Scientist: The target is a probable inosine/xanthosine triphosphatase, with this sequence: MKIAIGSTNPTKVRAARNVLRKIYPRAEFIAREVSSGVPKQPHGDKQTRRGAVNRARRVREALRADLGVGLEAGIIETEYGMMTCAWVAIVDQSGRVGIGGSTNMLLPDEVAARLKAGDELGEAMDAFANIENVKHKMGAIGILTRGLSNRQRAYEQIVKLAVARFLWKDKYKK

The starting minibinder is: DEDLRLALFDYQLQYYLDNEDLGVDPEDLARRAVAYARSKGFRVDDVDEGLARGTRALLRAVENDEEDPRAAFRRYF

Co-folded model of the target and the binder:
Amino acid sequence: MKIAIGSTNPTKVRAARNVLRKIYPRAEFIAREVSSGVPKQPHGDKQTRRGAVNRARRVREALRADLGVGLEAGIIETEYGMMTCAWVAIVDQSGRVGIGGSTNMLLPDEVAARLKAGDELGEAMDAFANIENVKHKMGAIGILTRGLSNRQRAYEQIVKLAVARFLWKDKYKK
Amino acid sequence: DEDLRLALFDYQLQYYLDNEDLGVDPEDLARRAVAYARSKGFRVDDVDEGLARGTRALLRAVENDEEDPRAAFRRYF
Repeated sequence: MKIAIGSTNPTKVRAARNVLRKIYPRAEFIAREVSSGVPKQPHGDKQTRRGAVNRARRVREALRADLGVGLEAGIIETEYGMMTCAWVAIVDQSGRVGIGGSTNMLLPDEVAARLKAGDELGEAMDAFANIENVKHKMGAIGILTRGLSNRQRAYEQIVKLAVARFLWKDKYKK
Repeated sequence: DEDLRLALFDYQLQYYLDNEDLGVDPEDLARRAVAYARSKGFRVDDVDEGLARGTRALLRAVENDEEDPRAAFRRYF
């Protein structure tokens, strides 16, 4: 069994592998960067989810895999302020799609201001981390929760949600 | 040869993910990737400066959790 991951980012690849190995212990994992078909920093759940699905479909087709996995993060505006979001899609050979979404975290006002001025989240968090003298490798989740969570754990939870439909194939429509 | 570059990159990424807690030496990784590529039938020379630089760039990118370590590798190889 071959599982293709539509990103070469180590955190995303590790998250998908760690979860999916428990379900598919004999799977071969292959990572390949593919286009998301959406802006580099998606705005809103719809655009972010579309990016995840596009990556899953494209990488599955490119590698002729049994499953394709797409992971996409974005930002959303809410009545409480600017927040993160993230989506994971898993697509099989028949076109079945498993979807999971999570990781809505309120961002500090200065991070939100930089995002509104045109920075990407990584840039805004680098500036925040430098001012606060915090290690940059933690990502937004790791930094802002002061290590209670991290980007890999967040993606792992979403991968678990996305795979759920494949544990219950007969219970979901296509 | 794009197929060779992809094979070398993917091998190195997967090796890193399997061995990152033990430490990964760039020179050893590049040598292993060449051996892997040869085992798959690619005609590839011993590690040259381009591959050595590409492997170090790849390792720096993955250690920093960059979005596109493949781009970092391709800058030099």

The structures and binding effects are all predictions, not measurements, and may be mistaken.

In the first trial, is the binder replacement L17K deleterious to binding?

Colleague: Yes, it is predicted to be severely deleterious. Leu17, in the binder's first helix, rests against the target's Val13 and Arg17. With lysine, no reliable complex emerges. The likely cost is trading a hydrophobic contact for a positive charge beside an arginine.

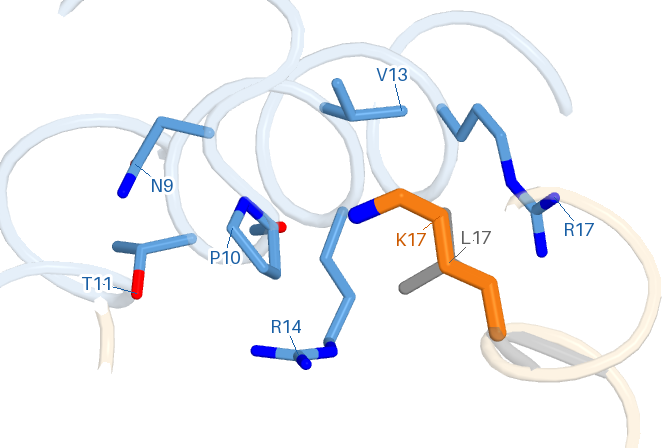
L17K is overlaid on the parent's pose near target Val13 and Arg17, with the old side chain gray, the new one orange and target residues blue. The close-ups each come from a single predicted structure, whose polar contacts are dashed; the text follows the consensus of the predictions, so the two can differ.

Scientist: Judge the L13M variant: does binding drop?

Colleague: Yes, predicted binding drops sharply. The binder's Leu13, also in helix 1, only grazes target Thr8 and Ala31, yet methionine leaves the binder's placement uncertain. Such light contacts don't explain so large a loss.

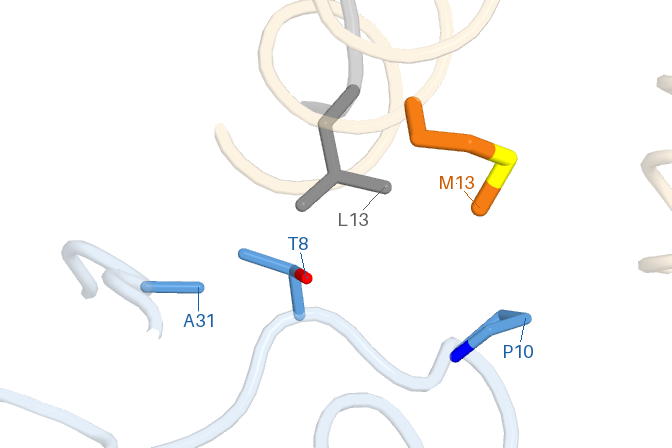
L13M is shown with target Thr8, Pro10 and Ala31.

Scientist: Does the F9D variant bind more tightly than the parent?

Colleague: No, it is expected to bind far more weakly. Phe9 in binder helix 1 lies against the target's loop residue Thr8, and the variant has no dependable pose. A small, charged aspartate probably cannot cover the surface that the aromatic ring does.

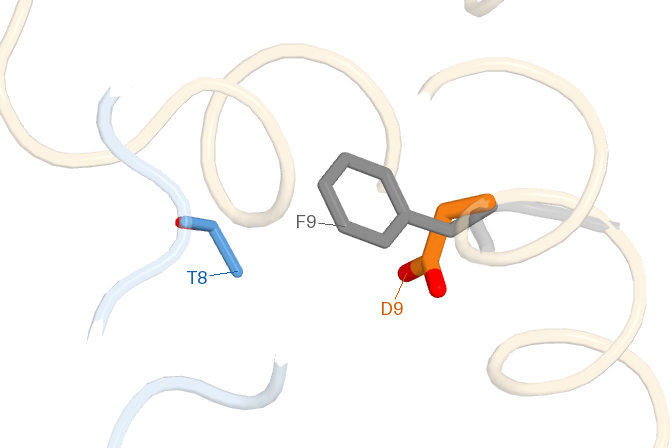
F9D is overlaid on the parent's pose beside target Thr8.

Scientist: Is N64G deleterious?

Colleague: Yes, strongly so in the prediction, with no clear binding mode. Asn64 ends the binder's third helix and only brushes target Lys137, so contacts say little here. Glycine's flexibility may loosen the helix end and the binding loop that follows.

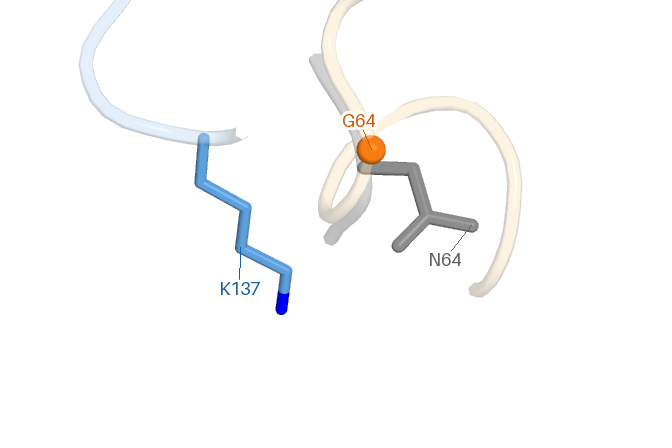
N64G is overlaid on the parent's pose near target Lys137.

Scientist: Take E66R: does binding drop?

Colleague: Yes, computed binding falls steeply. Glu66, in that binder loop, hydrogen-bonds to target Asn9 through its backbone. Arginine could in principle do the same, yet the variant cannot be placed with confidence. Its bulk or reversed charge may disturb the loop.

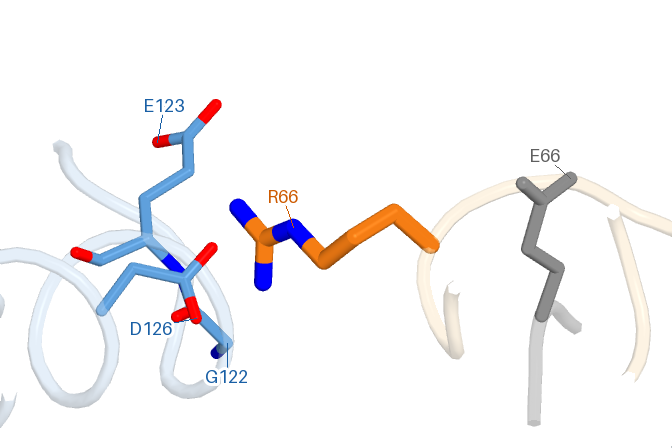
E66R is overlaid on the parent's pose near target Gly122, Glu123 and Asp126.

Scientist: Does Q14Y bind the target more tightly than the parent?

Colleague: No, modelled binding is much weaker. Gln14 in binder helix 1 hydrogen-bonds to target Arg17, whereas tyrosine yields no convincing complex. Its rigid ring is perhaps too large to fit there and preserve the bond.

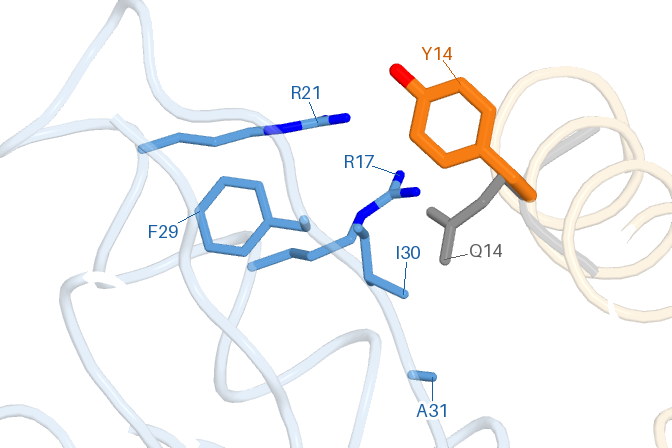
Q14Y is overlaid on the parent's pose near target Arg17, Arg21 and Phe29.

Scientist: Is L17Q deleterious to binding?

Colleague: Yes, the predicted loss is large. Once glutamine replaces the leucine lying against target Val13 and Arg17, the pose is again unreliable. Glutamine is neutral, so lysine's charge is probably only part of its problem: this position seems to need a hydrophobic side chain.

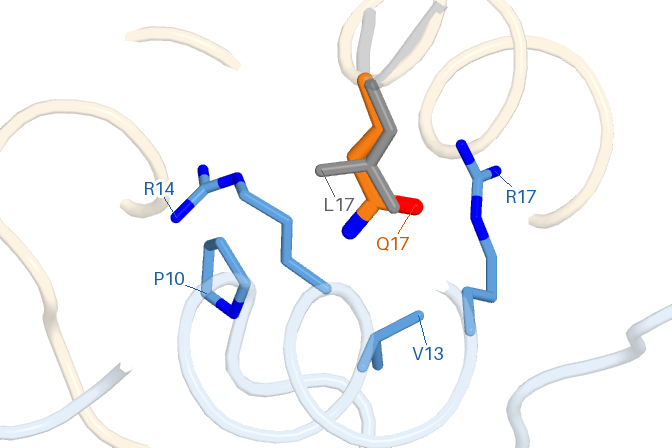
L17Q is overlaid on the parent's pose among target Pro10, Val13, Arg14 and Arg17.

Scientist: Judge D68N: does binding drop?

Colleague: No, predicted binding climbs greatly. Asp68 in the binder loop sits close to target Glu33, negative against negative. Asparagine keeps the shape without the charge, settles against Glu33 and hydrogen-bonds to target Thr8. Relieved repulsion and the new bond plausibly outweigh the loss of binder Asp10's hydrogen bond to the backbone of target Ala31. This variant becomes the parent.

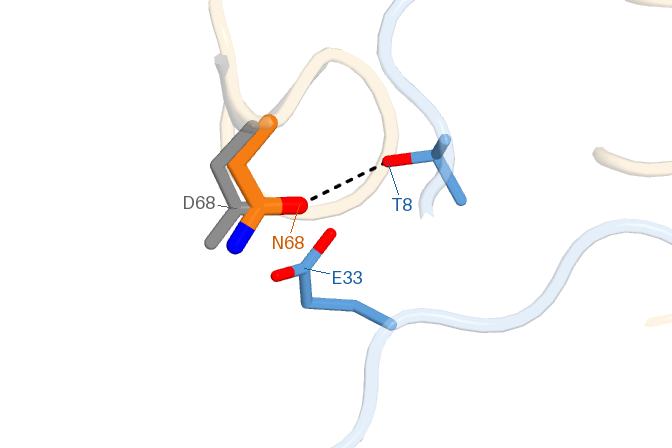
D68N is shown with target Thr8 and Glu33.

Scientist: Does adding E67A make binding tighter than in that parent?

Colleague: No, it is computed to be far weaker. The binder loop's Glu67 forms salt bridges with target Lys12 and Arg151. Alanine can form neither, and the variant finds no trustworthy pose, suggesting that those charge pairs anchor the loop.

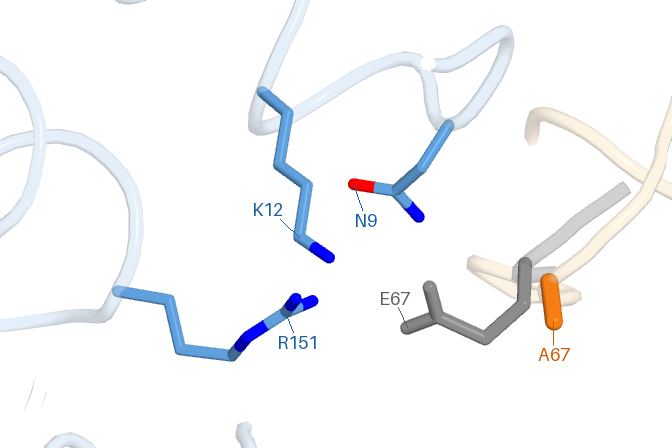
E67A is overlaid on the parent's pose near target Asn9, Lys12 and Arg151.

Scientist: Is D18M deleterious?

Colleague: Yes, it is predicted to be very damaging. Asp18 in binder helix 1 makes salt bridges with target Arg17 and Arg21. With methionine, the binding mode is unresolved, presumably because a nonpolar side chain cannot balance this positive patch.

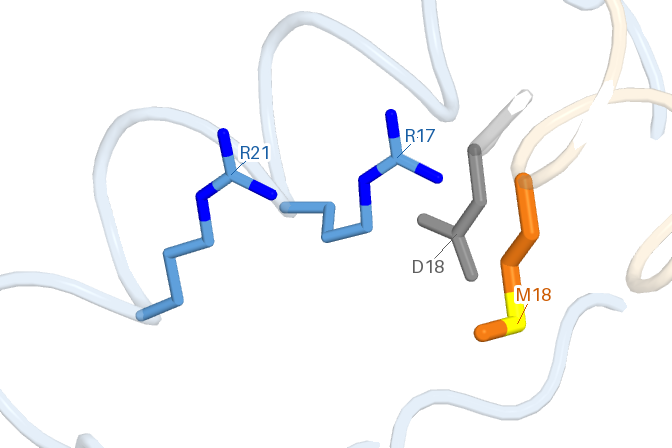
D18M is shown with target Arg17 and Arg21.

Scientist: Consider R70E: does binding drop?

Colleague: No, it climbs in the prediction. Arg70 in binder helix 4 hardly reaches target Thr8, while glutamate lies against Thr8 and Glu33 and hydrogen-bonds to the latter's backbone. Binder Asp10 regains its bond to target Ala31 but loses a salt bridge with Arg32. Binder Leu17 picks up target Pro10, and binder Glu67 stops leaning on target Asn9. With the new glutamate beside an acidic residue, better fit seems a likelier explanation than simple charge matching. R70E joins D68N in the parent.

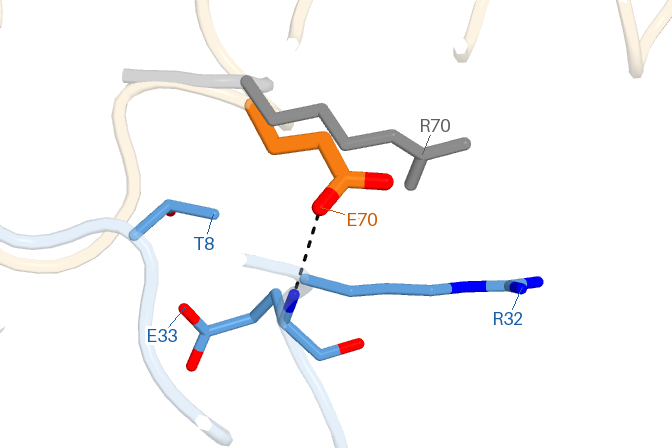
R70E is shown with target Thr8, Arg32 and Glu33.

Scientist: Does the E67R variant bind more tightly than the parent?

Colleague: No, predicted binding is weaker. The salt bridges to target Lys12 and Arg151 disappear, and the arginine merely skims target residues such as Asn9, Lys40 and Glu120. Binder Arg74 also comes near the like-charged target Arg32. As with alanine, losing the acid probably does the harm.

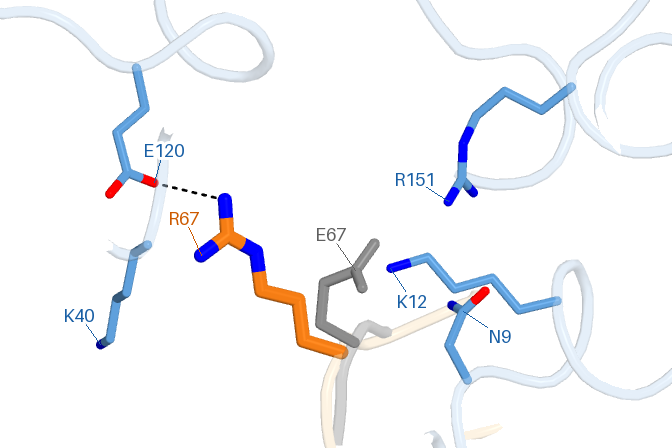
E67R is shown with target Asn9, Lys12, Lys40, Glu120 and Arg151.

Scientist: Is D65S deleterious to binding?

Colleague: Yes, the modelled penalty is heavy. Asp65 in the binder loop hydrogen-bonds to target Asn9 and Thr11, including the Thr11 backbone, and forms a salt bridge with Arg151. Serine makes only glancing contact, likely being too short and lacking the charge. Binder Glu67 gains a hydrogen bond to target Asn9, but binder Glu66 loses its own, and binder Glu70 no longer rests on target Thr8.

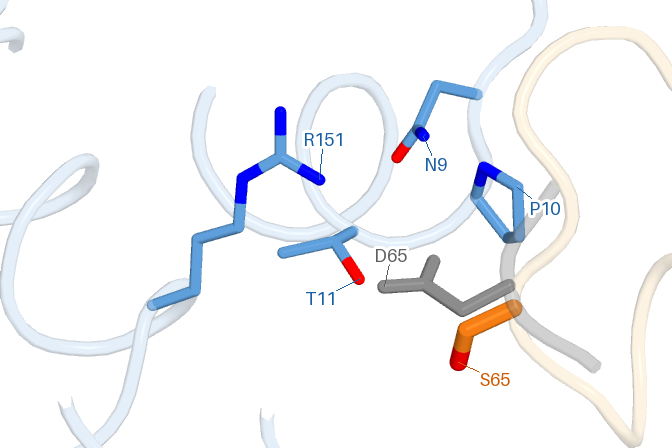
D65S is shown with target Asn9, Pro10, Thr11 and Arg151.

Scientist: Judge the D10N variant: does binding drop?

Colleague: No, it is expected to climb substantially. Asp10 in binder helix 1 lies against Ile30 and hydrogen-bonds to the Ala31 backbone, both on a target strand. Asparagine keeps these and also nestles against Ala31. Along the helix, binder Leu6, Leu13 and Gln14 gain packing with target Ile30, Val13 and Arg17, respectively. A neutral amide is easier to bury than a carboxylate, which may let the helix sit more snugly. D10N is carried forward too.

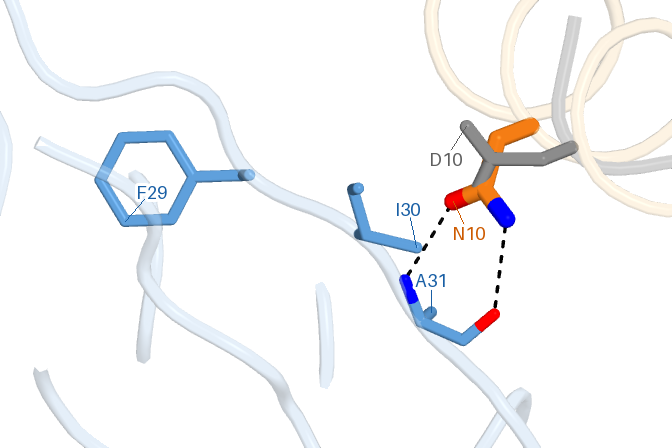
D10N is shown with target Phe29, Ile30 and Ala31.

Scientist: Does E66Q bind more tightly than the parent?

Colleague: No, computed binding is weaker. Glutamine keeps the backbone hydrogen bond to target Asn9, so the contacts don't account for it. Since arginine also loses here, the negative charge may help indirectly.

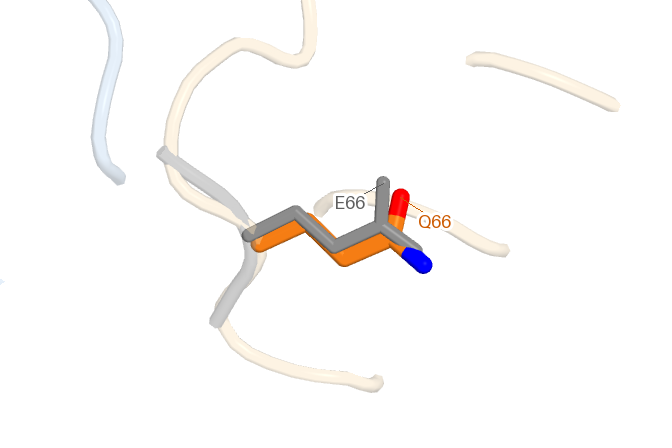
E66Q is shown with no target residue close enough to be drawn.

Scientist: Is L17R deleterious?

Colleague: Yes, it is predicted to be highly deleterious. In this parent, Leu17 is cradled by target Pro10, Val13, Arg14 and Arg17, and the arginine variant has no credible pose. Together with lysine and glutamine, that points to a patch that prefers a nonpolar partner.

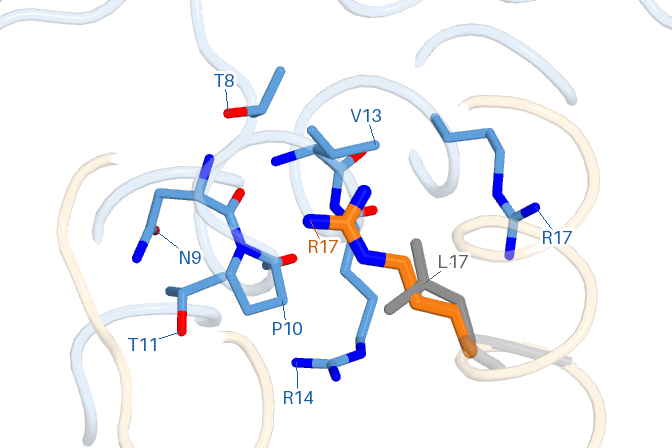
L17R is overlaid on the parent's pose among target Pro10, Val13, Arg14 and Arg17.

Scientist: Which design ranks best overall?

Colleague: The one carrying D68N, R70E and D10N. It is predicted to bind far better than the start, with a confidently modelled interface.

Its sequence is: DEDLRLALFNYQLQYYLDNEDLGVDPEDLARRAVAYARSKGFRVDDVDEGLARGTRALLRAVENDEENPEAAFRRYF

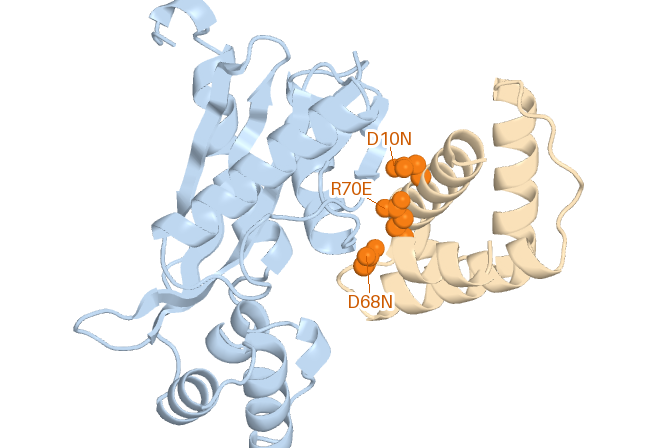
The whole complex has the target in pale blue and the binder in pale orange, with the D10N, D68N and R70E side chains as orange spheres.

Scientist: What does this target want from a binder?

Colleague: The predictions favor an interface carried mainly by the binder's first helix and the loop leading into its fourth. On the first helix, they favor hydrophobic Phe9 against target Thr8 and Leu17 against the patch around target Val13, with leucine rather than methionine at position 13. Neutral amides suit binder positions 10 and 14, where they hydrogen-bond to the target strand's backbone, and Gln14 also bonds to target Arg17.

Acids are favored where they meet positive partners: binder Asp18 with target Arg17 and Arg21, binder Asp65 with target Arg151, and binder Glu67 with target Lys12 and Arg151. Near target Glu33, the preference depends on position, with neutral asparagine at binder position 68 but a glutamate that reaches the target backbone at 70.

The predictions argue against polar or positive side chains at binder position 17, aspartate at 9 or 68, tyrosine at 14, and removing the acids at 18, 65 or 67. They also favor keeping the binder's Asn64 and Glu66, since a side chain that scarcely meets the target can still be costly to replace.